Interviewer: A tyrosine stands out among the aliphatic and polar side chains on one helical face of our target, a bacterial HEAT repeat domain-containing protein. The binder is a nanobody, numbered sequentially along its chain rather than by an antibody scheme.

The target is: MVFNLLKNESASQRIQAVNYSEELSSPDSEIIEALINTLNSDKSTNVRLAAVYSLARFKTNNKVKNAFIETLNKQDDPMIQIVIINILVEMEEVKAVDELQDLLRNKDLNEQVKKQAEMGVEVLS

The starting nanobody is: QVQLQESGGGLVQAGGSLRLSCAASGNRVDTYIMGWYRQAPGKEREFVAAIFIGGGTNYADSVKGRFTISRDNAKNTVYLQMNSLKPEDTAVYYCASIVRGYWGQGTQVTVSS

Co-folded model of the target and the binder:
Amino acid sequence: MVFNLLKNESASQRIQAVNYSEELSSPDSEIIEALINTLNSDKSTNVRLAAVYSLARFKTNNKVKNAFIETLNKQDDPMIQIVIINILVEMEEVKAVDELQDLLRNKDLNEQVKKQAEMGVEVLS
Amino acid sequence: QVQLQESGGGLVQAGGSLRLSCAASGNRVDTYIMGWYRQAPGKEREFVAAIFIGGGTNYADSVKGRFTISRDNAKNTVYLQMNSLKPEDTAVYYCASIVRGYWGQGTQVTVSS
Repeated sequence: MVFNLLKNESASQRIQAVNYSEELSSPDSEIIEALINTLNSDKSTNVRLAAVYSLARFKTNNKVKNAFIETLNKQDDPMIQIVIINILVEMEEVKAVDELQDLLRNKDLNEQVKKQAEMGVEVLS
Repeated sequence: QVQLQESGGGLVQAGGSLRLSCAASGNRVDTYIMGWYRQAPGKEREFVAAIFIGGGTNYADSVKGRFTISRDNAKNTVYLQMNSLKPEDTAVYYCASIVRGYWGQGTQVTVSS
């Protein structure tokens, strides 16, 4: 059910699938992997953002932490970047520092993303 | 232990305004990402708004320009100002400490036409 809805052509139905996965008390690794794929590949910013918030609940899951770090430079929406930076800071994920420094090398970086990345490097170092 | 308590819901006519409050204890609203979600009858819970550690905000497309999330760090409280309300905004509204996974009990908002 969740997997089929995550492939629905309607973004609103894909968001409902993400929300349904949040009601599961112990989502299995297949659901977590499907949410990571949604974060990395969904064409809708709102669907990707829903996936970010759903995945943020898995604070000790190394796949989720690594997925957030790896996607940070691949996202083109400043709000998604800012949300992920704040989540990594809240998780105290020191591994994010190198990726945040890579992000800061982008001279065209959105000003608010730059401020959050600088804060992230300072707090996590 | 984190506790989140919503208040400020009620019945309002379309086009009206409400302000929801979320009083937090055991969780500083300025050191964790805070947000609002809502659940309409027979529908899944959906994201409404978030306020980040640094003060940045994010909104669902359906509420952009009408709703404003804010916080008062001295009162350890998060707010949702809801303007230009529509019947489709009718829902139970939940405050959340998003990454921590804590939720309030919810407050009912009913918008009549």

What kind of evidence do we have?

Designer: Every structure and outcome here is computed, and none is measured. Each candidate is compared with the template, the best design so far.

Interviewer: What does F52L do in the binder's CDR2?

Designer: F52 has no contacts to cite, because the starting design lacks a reliable pose. The candidate is a far better predicted binder and becomes the template. L52 rests against the target's I82, V83 and N86, so leucine probably fits where a rigid ring does not.

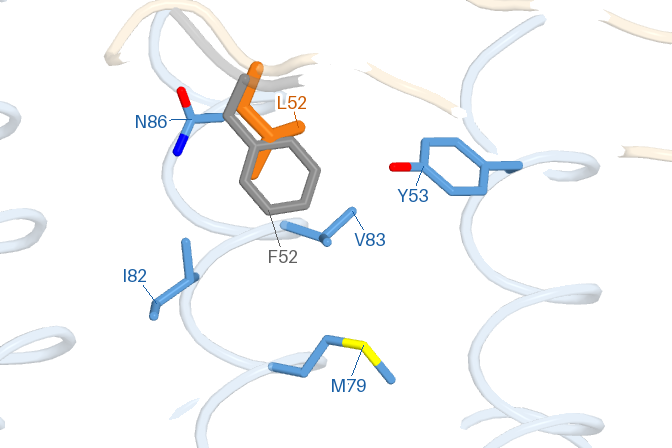
F52L near target I82, V83 and N86, with the old side chain gray, the new one orange and target residues blue. The close-ups each come from a single predicted structure, whose polar contacts are dashed; the text goes by what most predictions agree on, which may be fewer bonds.

Interviewer: And next door, I53F?

Designer: The binder's I53 touches target V89 and hydrogen-bonds to N86 through its backbone. Predicted binding is essentially unchanged, so isoleucine stays. The ring reaches N86, V89 and M119 but the hydrogen bond goes, perhaps an even trade.

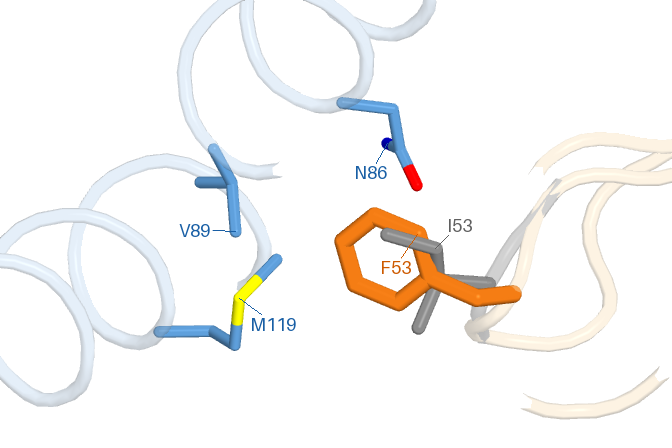
I53F beside target N86, V89 and M119.

Interviewer: What about Y32N/I53L?

Designer: Y32, in CDR1, leans on target E90, while I53 meets N86 and V89. Predicted binding is stronger, and both swaps enter the template. N32 still touches E90, and L53 keeps the backbone bond and V89 contact while also packing against N86. That snugger fit may help, though the credit cannot be divided.

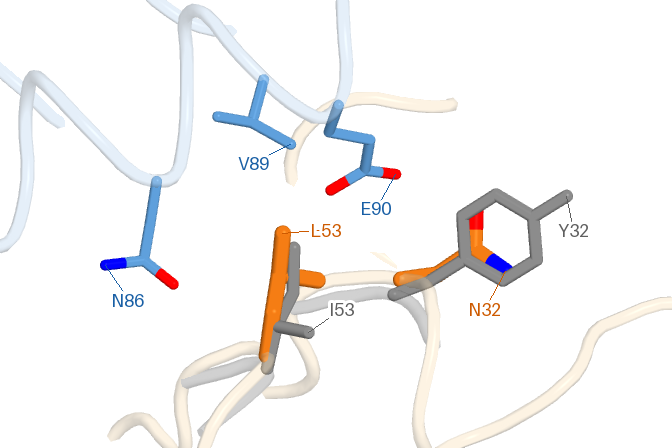
Y32N/I53L with target N86, V89 and E90.

Interviewer: How does G54P/I98V fare?

Designer: G54 grazes target N86, and I98 in CDR3 lies against the target's tyrosine, Y53. This is a much poorer predicted binder, with no dependable pose. Proline could strain the loop, or valine could fall short of the ring.

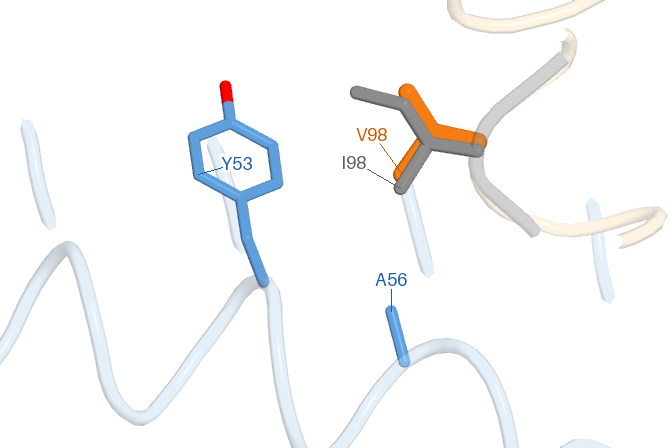
I98V near target Y53 and A56, with the variant laid onto the earlier pose.

Interviewer: Suppose we take N32K/L52F?

Designer: N32 contacts target E90, and L52 sits on V83 and N86. Predicted binding is far weaker, and no clear pose emerges. Lysine might seem to suit a glutamate, but any benefit could be masked by the returning phenylalanine.

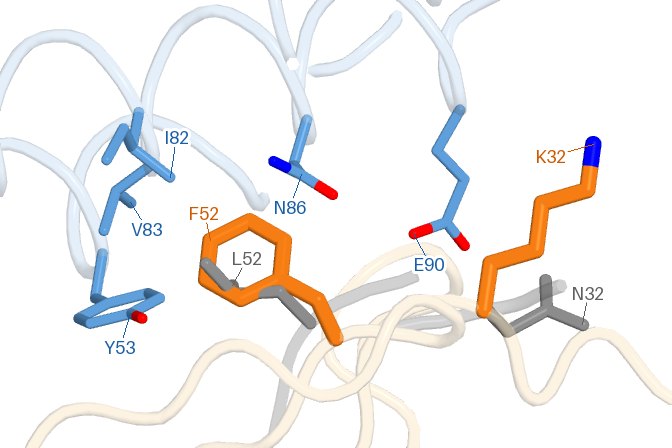
N32K/L52F laid onto the earlier pose, near target V83, N86 and E90.

Interviewer: What happens with L53F?

Designer: L53 covers target N86 and V89, with its backbone bonded to N86. The swap gives a poorer predicted binder. F53 adds M119 and L52 picks up I82, but the hydrogen bond again disappears. Extra contact apparently cannot replace leucine's fit.

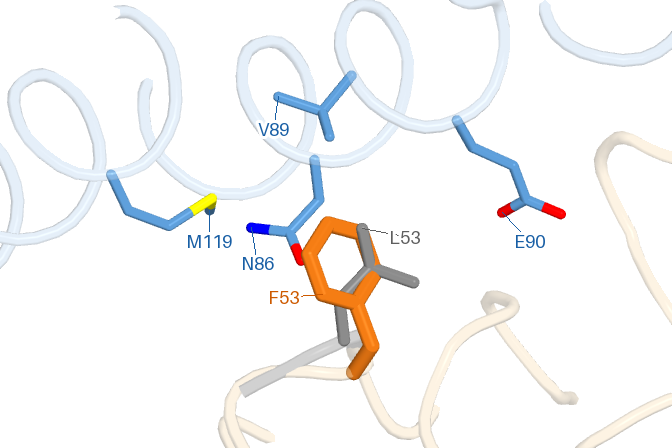
L53F against target N86, V89 and M119.

Interviewer: And I98A on its own?

Designer: I98 lies against target Y53. Predicted binding becomes much weaker, and the pose is no longer trustworthy. With only this change, the likely lesson is that the tyrosine needs a sizeable hydrophobic partner here.

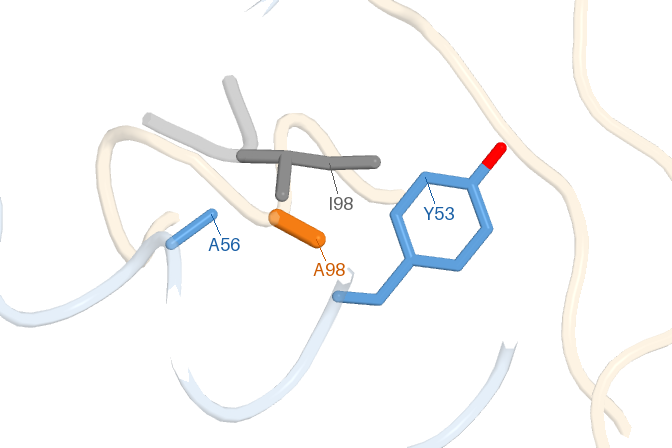
I98A near target Y53 and A56.

Interviewer: What does G54L do?

Designer: Glycine only brushes target N86. Predicted binding holds about level, and the template stands. Leucine reaches target Q116 and M119, so the position has room, although the new contacts bring no evident gain.

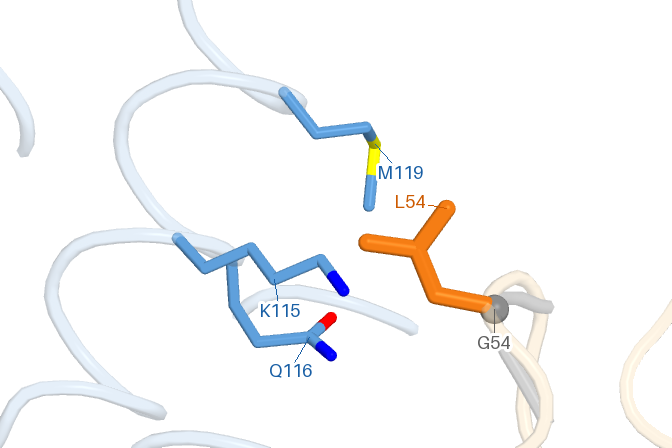
G54L facing target K115, Q116 and M119.

Interviewer: Where does N32Y/V99D lead?

Designer: N32 touches target E90, and V99 in CDR3 nestles against K59, I87 and E90. The result is a far poorer predicted binder that finds no settled pose. Aspartate would put negative charge beside E90 and the hydrophobic I87, a plausible cost, but the tyrosine may contribute too.

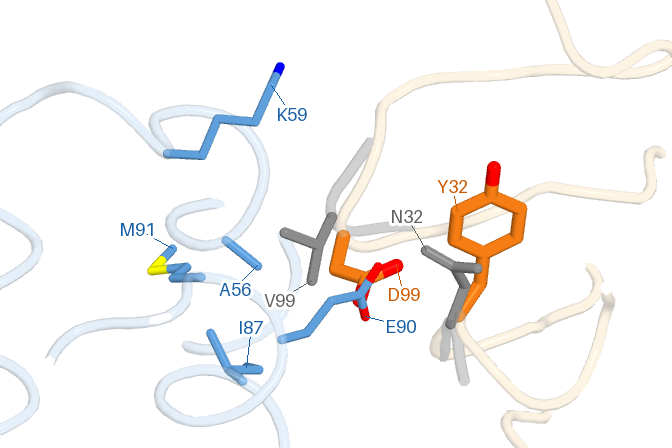
N32Y/V99D laid onto the earlier pose, near target K59, I87 and E90.

Interviewer: How about G56D in CDR2?

Designer: G56 has no consistent contact with the target. Predicted binding hardly moves, so glycine remains. The aspartate just skims target I82 and Q116, probably too lightly to matter.

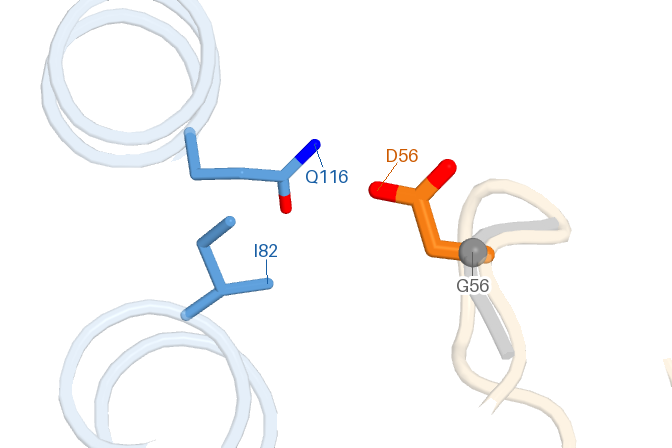
G56D near target I82 and Q116.

Interviewer: And L52Y/T57L?

Designer: L52 rests on target V83 and N86, and T57 scarcely reaches M79. Predicted binding is much weaker, with the pose uncertain. Another ring at 52 is my suspect, though T57L is not tested separately.

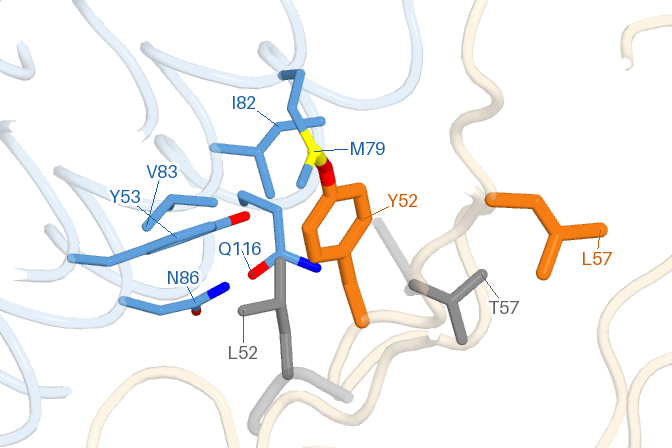
L52Y/T57L near target M79, I82, V83 and N86.

Interviewer: What comes of I33L/A50K?

Designer: I33 in CDR1 presses on target N86 and I87 and makes a backbone hydrogen bond to E90. A50 in CDR2 sits against target Y53. The pair makes a much poorer predicted binder without a convincing pose. A long, charged lysine may not fit alanine's space, or leucine may unsettle CDR1.

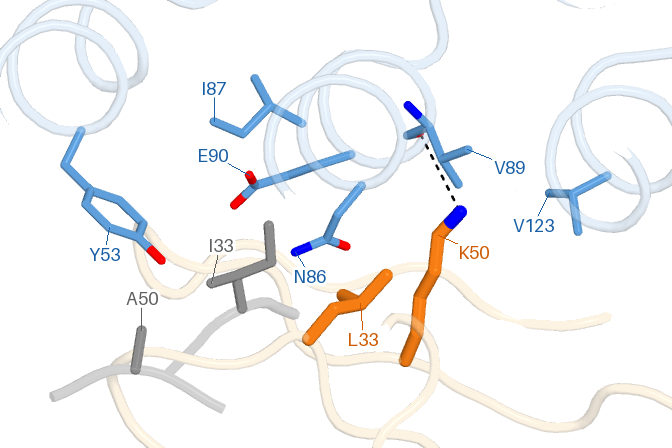
I33L/A50K with target Y53, N86, I87 and E90.

Interviewer: What about L52K/L53I?

Designer: Both leucines meet target N86, with L52 also on V83 and L53 on V89. Predicted binding is far weaker. The nanobody adopts a different pose, where K52 touches target E92 and the backbone of I53 bonds to it. A charge is probably unwelcome on leucine's largely hydrophobic patch, though two residues change.

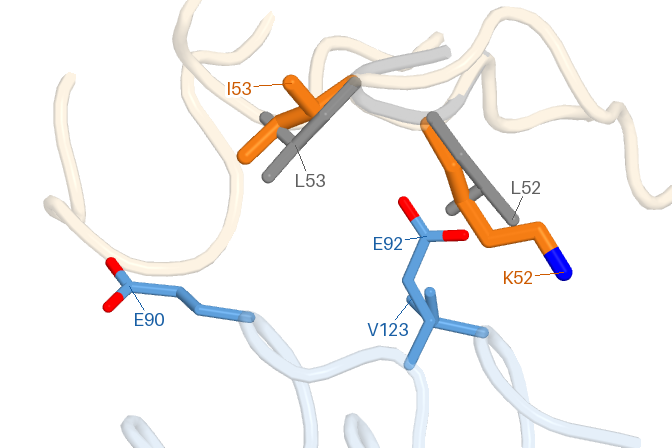
L52K/L53I near target E90 and E92, with the old binder laid onto the new pose.

Interviewer: And L52F alone?

Designer: It replaces the leucine lying on target V83 and N86. This candidate is a far poorer predicted binder, and no reliable pose survives. The ring is therefore enough to explain the N32K/L52F result, which leaves K32 unjudged.

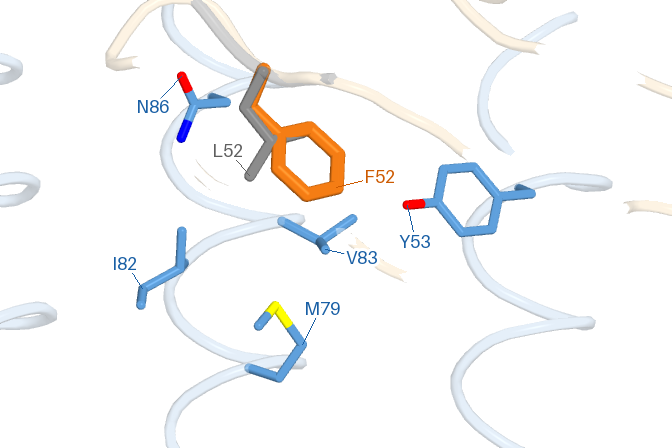
L52F beside target I82, V83 and N86.

Interviewer: How does N32Y/L53V compare?

Designer: N32 meets target E90, while L53 holds N86 and V89. Predicted binding turns out much weaker. Y32 still touches E90, but V53 only grazes N86, losing the hydrogen bond and V89, and the binder's V99 leaves target K59. Valine may be too short, although the tyrosine could share responsibility.

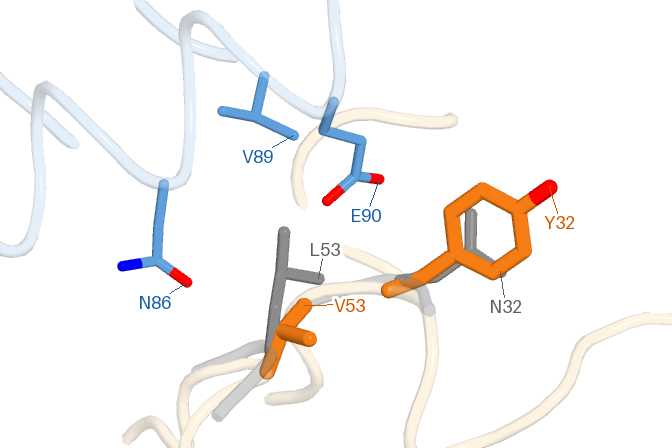
N32Y/L53V with target N86, V89 and E90.

Interviewer: What if G54L/G56D come together?

Designer: G54 barely reaches target N86, and G56 has no lasting contact. Together they make a better predicted binder, the new template. L54 lies along target K115, Q116 and M119, D56 hydrogen-bonds to Q116, and L52 gains I82. Neither swap helps alone, so they may hold each other in position around Q116.

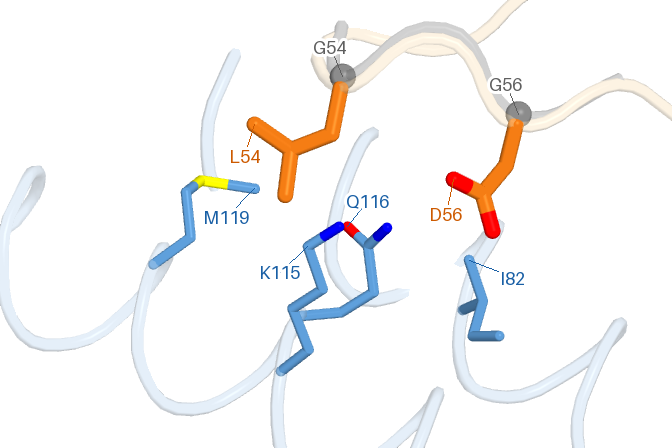
G54L/G56D facing target I82, K115, Q116 and M119.

Interviewer: And from there, L53I/L54I?

Designer: L53 engages target N86 and V89, and L54 spans K115, Q116 and M119. Predicted binding is far weaker, with no credible pose. Isoleucine is leucine's size but branches nearer the backbone, which may distort this loop. An earlier template accommodates I53, so position 54 or the pairing may matter more.

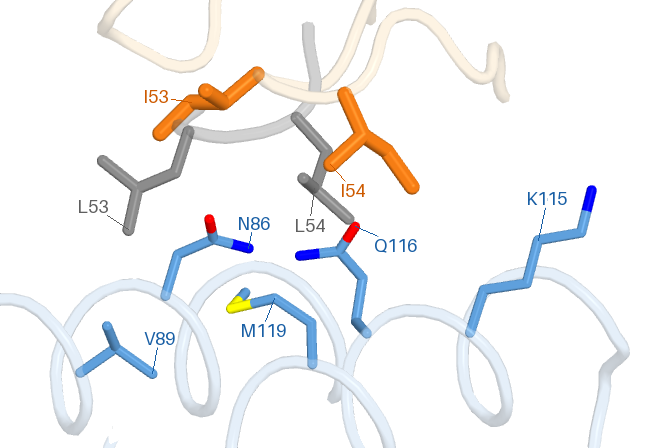
L53I/L54I near target N86, V89, K115, Q116 and M119.

Interviewer: What does Y59A do in CDR2?

Designer: The binder's Y59 lightly touches target L49. Predicted binding stays much the same, and the template keeps its tyrosine. Alanine makes no steady contact, suggesting a peripheral position.

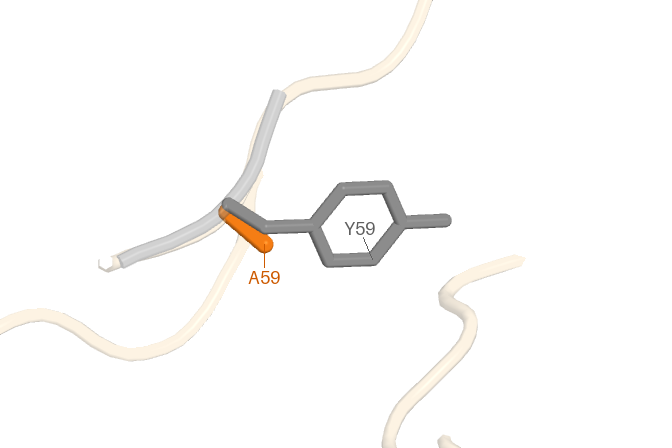
Y59A, with no target residue close enough to be drawn.

Interviewer: Which design is best overall?

Designer: The one carrying Y32N/F52L/I53L/G54L/G56D. It is a far better predicted binder than the start, with a confidently modelled interface.

Its sequence is: QVQLQESGGGLVQAGGSLRLSCAASGNRVDTNIMGWYRQAPGKEREFVAAILLLGDTNYADSVKGRFTISRDNAKNTVYLQMNSLKPEDTAVYYCASIVRGYWGQGTQVTVSS

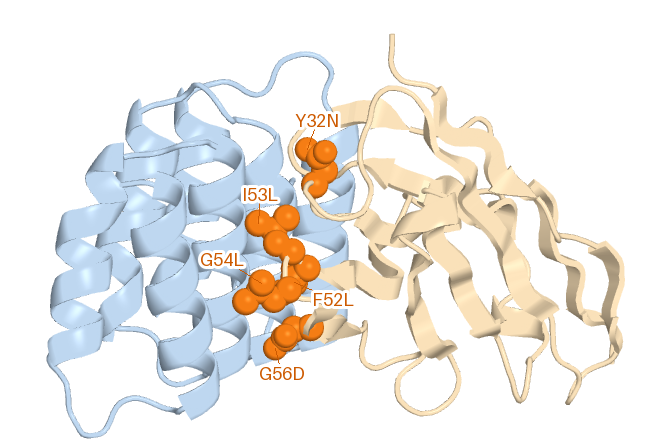
The final complex, with the target pale blue, the binder pale orange and side chains that differ from the start as orange spheres.

Interviewer: So what does this target want from a binder?

Designer: The predictions favor a run of leucines in CDR2: L52 on target I82, V83 and N86, L53 on V89 with its backbone bonded to N86, and L54 on K115, Q116 and M119, paired with D56 bonding to Q116. Around target Y53 they favor a substantial hydrophobic side chain at binder position 98, joined by F47, the small A50 and a hydrogen bond from N58. The binder's I33 and V99 cover target I87 and meet E90, as does N32, though their separate contributions are unresolved.

In the framework, D61 bonds to target N46, and E44 sits near the like-charged target E23, an untested liability. The clearest things to avoid are phenylalanine at binder position 52 or in place of L53, and alanine at 98. Paired swaps also caution against tyrosine at 52, charges at 50, 52 or 99, valine at 53, and proline or isoleucine at 54.